# Substitutions in a minibinder against a Rad51-like protein

The target is a Rad51-like C-terminal domain-containing protein from Halobacteria, or possibly one domain of it. Its binding site combines an exposed strand, hydrophobic patches and many arginines.

Target sequence: MDRTRLPELPTLDPGVQLLATDGQRAGEPLRALVLDHALGGGQVRWVDSRGYARTDRLARLAPDPRALDRIRIARGFTAHQHVALVRRLPDVVTDDTALVVLPAMDAPYRADDVSRGRDFLLRSLATVARVARDHAVPVLVTRTGPDGLGDPLAAAADHTVECRQTAQGPRFVTDDFETLVYPQGDGTAQTTLAFCRRVLAARAPAAGDDPARHEGSSPTEVTVDGAY

Starting 92-residue binder: GIIVYFGFDYGKSKEIHKLLVKILKLLIKLVGKDEDLEKLLKELKKGKVTFEMAINKIVENEDFYRYVDEDKEIKRLIKELFEHIYVPNIND

All structures and binding effects here are computed, not measured. Each design substitutes binder residues in the best design so far and is compared with it.

## Glu52His

Does Glu52His tend to improve or spoil predicted binding?

Result: It tends to improve it and is carried forward. On helix 3, histidine keeps glutamate's contact with target Val224 and adds Gly226. Binder Phe6 and Ile55 also settle against target Phe77, so the benefit may be partly indirect.

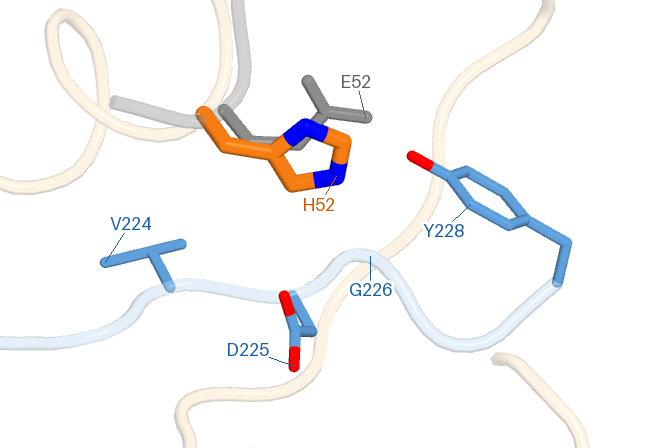
Glu52His near target Val224 and Gly226, with the old side chain gray, the new one orange and target residues blue. Throughout, dashed lines are the polar contacts of just the one model drawn; some don't hold up in repeat predictions, and the text doesn't count them.

## Phe6Trp/Lys79Asn

Is Phe6Trp/Lys79Asn worth synthesizing for tighter binding?

Result: No, it is predicted to bind worse. The binder shifts, and loop residue 6 leaves target Arg75 and Phe77 for a patch including Val47, Ala74 and Leu85. On helix 5, Asn79 loses lysine's salt bridge to target Asp113. Either change could be responsible.

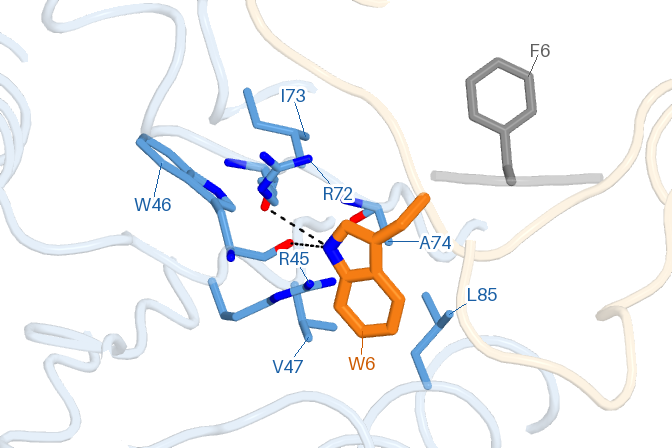
Phe6Trp near target Val47, Ala74 and Leu85, with the old binder laid onto the new pose.

## Glu60Arg/Asn89Glu

How would you characterise the effect of Glu60Arg/Asn89Glu?

Result: Very unfavourable: predicted binding suffers greatly, and the binder cannot be placed reliably. Glu60, on helix 3, hydrogen-bonds to target Thr55 and pairs with Arg75, which might repel an arginine. Binder loop residue Asn89 has no lasting contact, but its replacement may contribute.

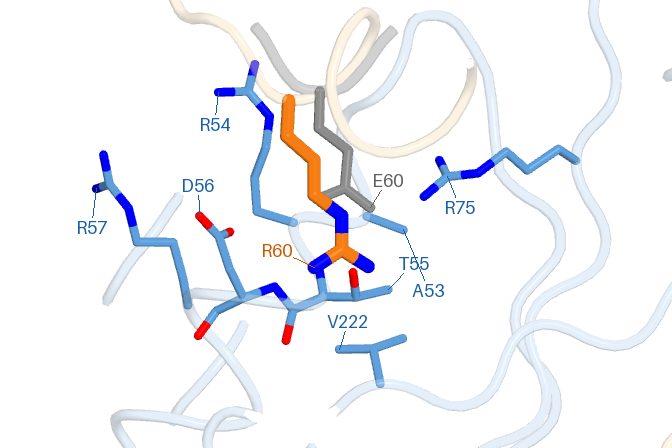
Glu60Arg laid onto the earlier pose, near target Arg54, Thr55 and Arg75.

## Glu60Asp/Glu62Asp

Does Glu60Asp/Glu62Asp tend to strengthen or weaken binding?

Result: It is predicted to weaken it greatly. Asp60 keeps the bonds to target Thr55 and Arg75 but loses packing against Arg54 and Arg75. Loop residue 62 still pairs with target Arg57 and adds Arg54, while binder Val59 leaves target Phe77. Shorter side chains may preserve charge at the expense of fit.

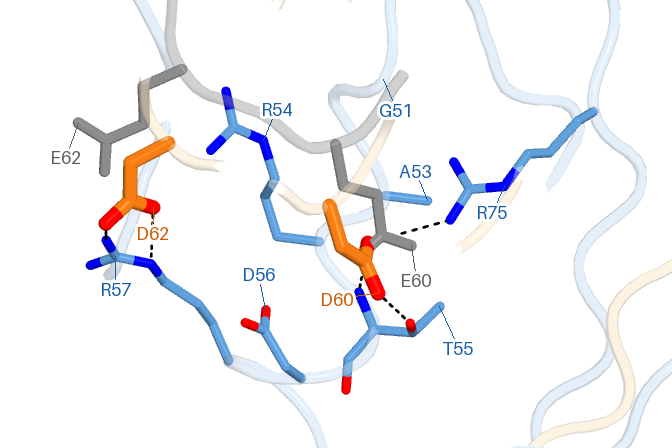
Glu60Asp/Glu62Asp near target Arg54, Thr55, Arg57 and Arg75.

## Phe6Lys

If tighter binding is the goal, is Phe6Lys worth making?

Result: No, weaker binding is expected. Lysine trades the ring's contacts with target Arg75 and Phe77 for Thr223. The binder shifts, and its Tyr5 loses a backbone hydrogen bond to target Arg75, suggesting that phenylalanine helps hold the paired strands together.

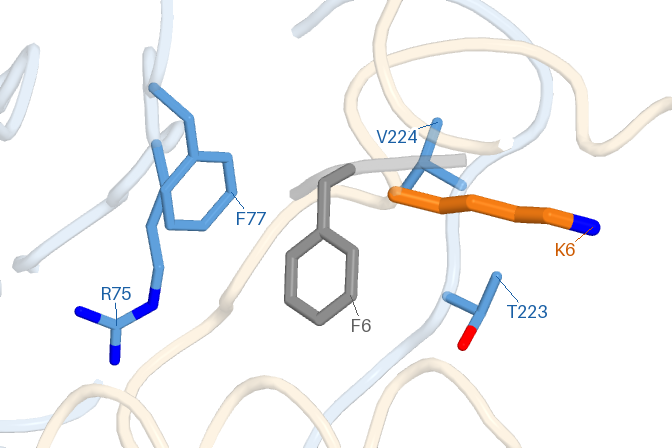
Phe6Lys near target Arg75, Phe77 and Thr223.

## Asp69Ala/Lys75His

What effect does Asp69Ala/Lys75His have?

Result: Unfavourable: modelled binding suffers. Alanine removes helix 4's salt bridge to target Arg50, while histidine removes only helix 5's faint contact with target Asp112. The lost bridge seems the likelier cause, though neither substitution is tested alone.

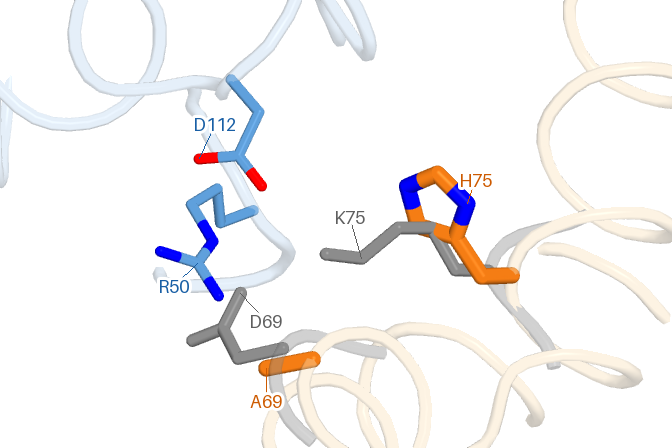
Asp69Ala/Lys75His near target Arg50 and Asp112.

## Ile78Tyr

Is Ile78Tyr expected to improve or spoil binding?

Result: It is expected to improve it and is carried forward. On helix 5, isoleucine makes no persistent contact, whereas tyrosine hydrogen-bonds to the backbone of target Phe77. Its longer reach and hydroxyl group plausibly explain the gain.

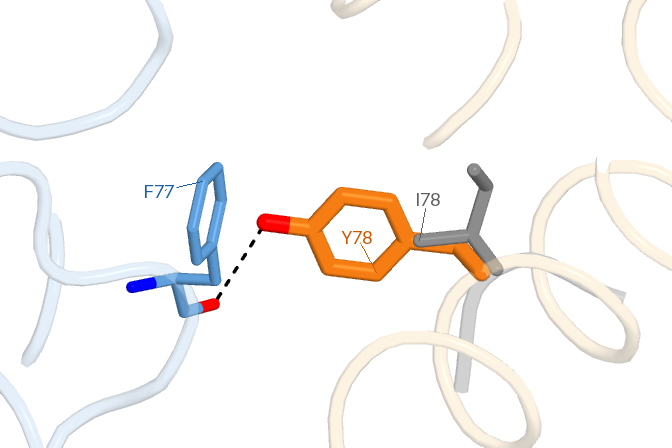
Ile78Tyr beside target Phe77.

## Ile90Met

Would Ile90Met be worth synthesizing to tighten binding?

Result: Probably not; predicted binding looks unchanged, so Ile90 stays. This loop isoleucine only grazes target Arg88. In a shifted pose, flexible methionine lies against target Ala74, Leu85, Arg88 and Val92, yet the added contacts bring no evident benefit.

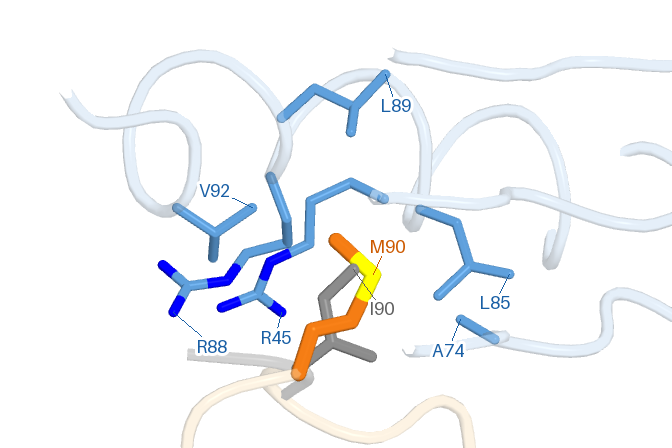
Ile90Met near target Ala74, Leu85, Arg88 and Val92.

## Ile74Leu

How does Ile74Leu affect binding?

Result: The effect is neutral: computed binding is essentially unaltered, and Ile74 stays. The pose moves, but neither of these similar hydrophobic residues on helix 5 engages the target consistently.

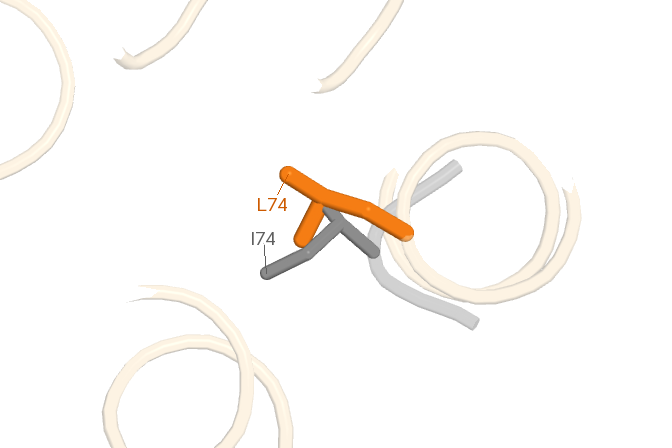
Ile74Leu, with no target residue close enough to draw.

## Tyr65Lys/Phe82Leu

Does Tyr65Lys/Phe82Leu tend to help or spoil predicted binding?

Result: It tends to spoil it. On helix 4, Lys65 keeps tyrosine's contact with target Arg50 and adds hydrogen bonds, but brings like charges together. On helix 5, Leu82 still touches target Phe77 but loses a backbone hydrogen bond to Gln81. Binder Tyr78 also loses its hydrogen bond, so several causes are possible.

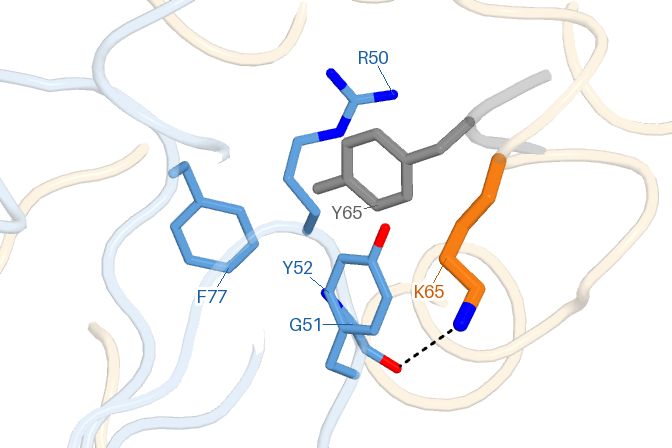
Tyr65Lys near target Arg50 and Gly51.

## Val59Glu

Is Val59Glu worth making for a tighter binder?

Result: No, it is predicted to bind far worse, with no dependable placement on the target. Valine on helix 3 rests against target Arg75 and Phe77. Burying a charge there probably costs more than the nearby arginine can repay.

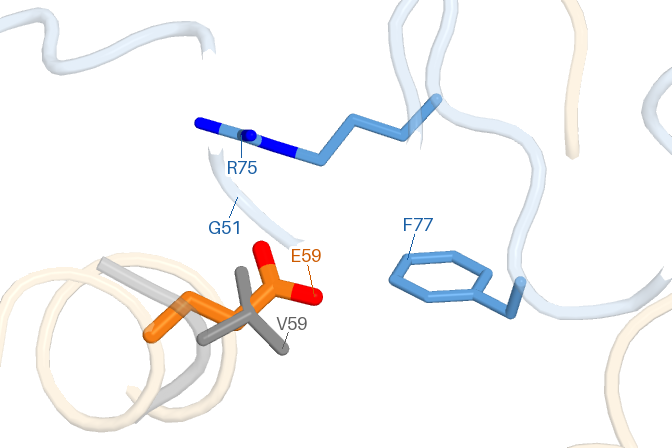
Val59Glu laid onto the earlier pose, near target Arg75 and Phe77.

## Ile3Lys/Phe82Ala

How would you describe the effect of Ile3Lys/Phe82Ala?

Result: Favourable: predicted binding improves, and both are carried forward. Strand residue 3 loses packing against target Arg72, and residue 82 against target Phe77, but both keep their backbone hydrogen bonds. The binder shifts, bringing its Val87 and Pro88 to target Arg88. That repositioning may explain the gain, which cannot be credited to either substitution alone.

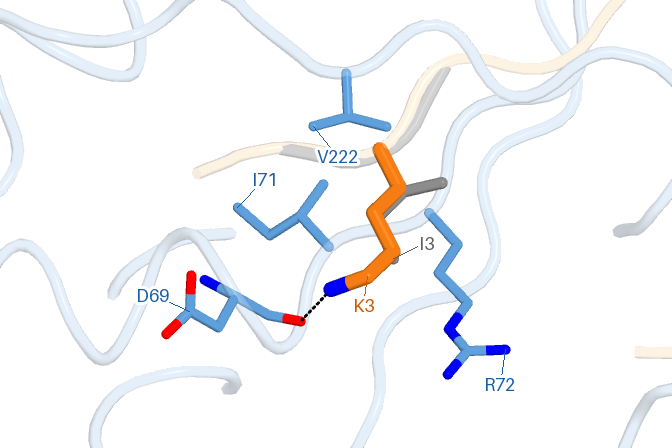
Ile3Lys near target Ile71 and Arg72.

## Tyr10Arg

Does Tyr10Arg tend to improve or spoil modelled binding?

Result: It seems to do neither, so Tyr10 stays. This loop position swaps a glancing contact with target Asp225 for one with Ala227, and the new charge forms no salt bridge.

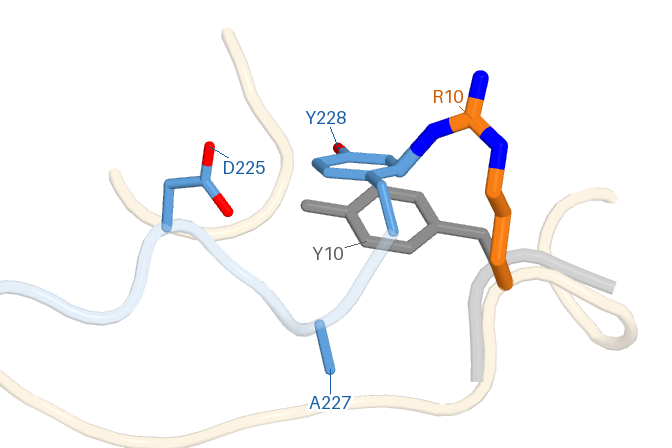
Tyr10Arg near target Asp225 and Ala227.

## Tyr78His/Asn89Asp

Does Tyr78His/Asn89Asp merit synthesis for tighter binding?

Result: Probably not; computed binding looks unchanged, and neither is kept. His78 only brushes target Phe77, losing tyrosine's hydrogen bond, while residue 89 remains marginal beside target Arg88. A new contact between binder Asn91 and target Val92 may compensate.

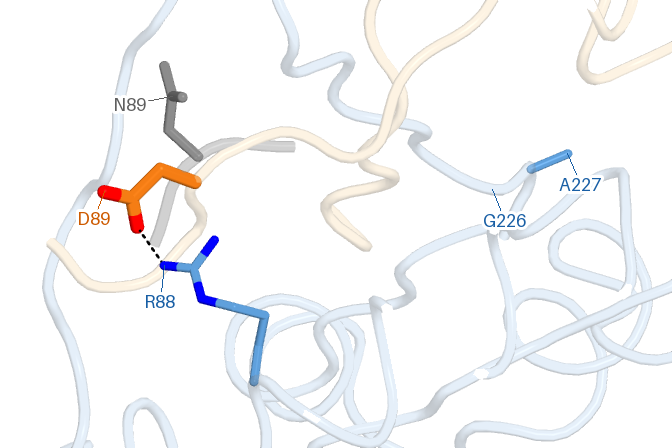
Asn89Asp near target Arg88.

## Asp92Glu

What is the effect of Asp92Glu?

Result: Neutral: predicted binding is about the same, and Asp92 stays. The binder's last residue loses its salt bridge to target Arg45 and approaches the like-charged Asp225. The contacts do not explain why this is tolerated.

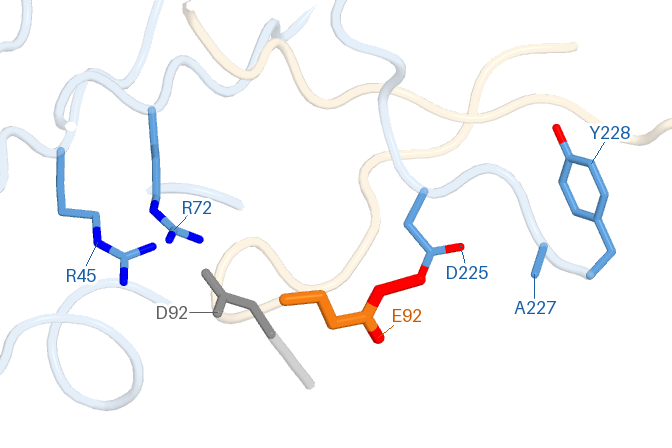
Asp92Glu near target Arg45 and Asp225.

## Asn56His/Glu60Ile

Does Asn56His/Glu60Ile tend to improve or impair predicted binding?

Result: It appears to do neither and is not kept. Ile60 loses glutamate's bonds to target Thr55 and Arg75, retaining only a backbone hydrogen bond to Arg54. One helical turn away, His56 keeps asparagine's hydrogen bond to target Arg75, adds one to Thr55 and touches Val222, perhaps offsetting the loss.

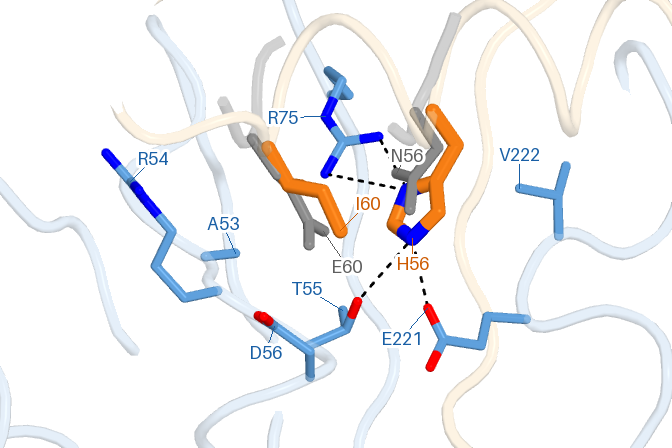
Asn56His/Glu60Ile near target Arg54, Thr55, Arg75 and Val222.

## What this target wants from a binder

The best design overall carries Ile3Lys/Glu52His/Ile78Tyr/Phe82Ala and is predicted to bind far better than the start.

Final sequence: GIKVYFGFDYGKSKEIHKLLVKILKLLIKLVGKDEDLEKLLKELKKGKVTFHMAINKIVENEDFYRYVDEDKEIKRLYKELAEHIYVPNIND

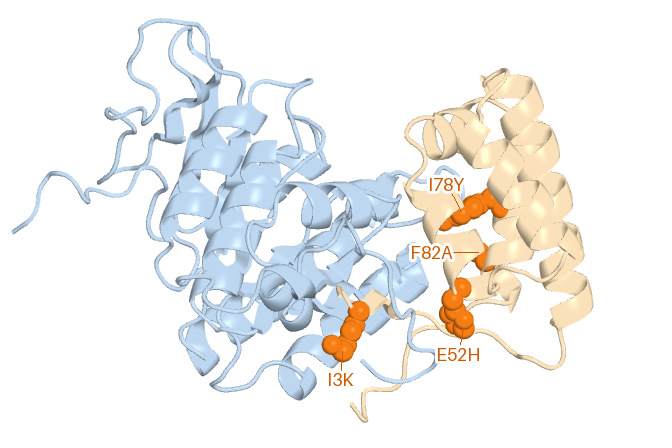
The final complex, with the target pale blue, the binder pale orange and side chains that differ from the start as orange spheres.

The predictions favour a binder whose residues 3 and 5 pair through their backbones with target Ile71, Ile73 and Arg75, flanked by hydrophobic binder Ile2. Around target Arg75 and Phe77, they favour nonpolar packing from binder Phe6 and Val59. Histidine suits position 52 and tyrosine 78, while Lys3 and a small Ala82 are supported only as a pair.

Binder acids Glu60, Glu62 and Asp69 complement the target's arginines, and binder Lys79 meets target Asp113. Charge alone seems insufficient: shortening both glutamates fares badly, whereas isoleucine at 60 is tolerated alongside His56.

The predictions argue against lysine at 6 and glutamate at 59 and, less certainly because they come from paired substitutions, against tryptophan at 6, arginine at 60, lysine at 65 and removing the salt bridges at 69 or 79. The substitutions tried at 10, 74, 90 and 92 offer no predicted gain.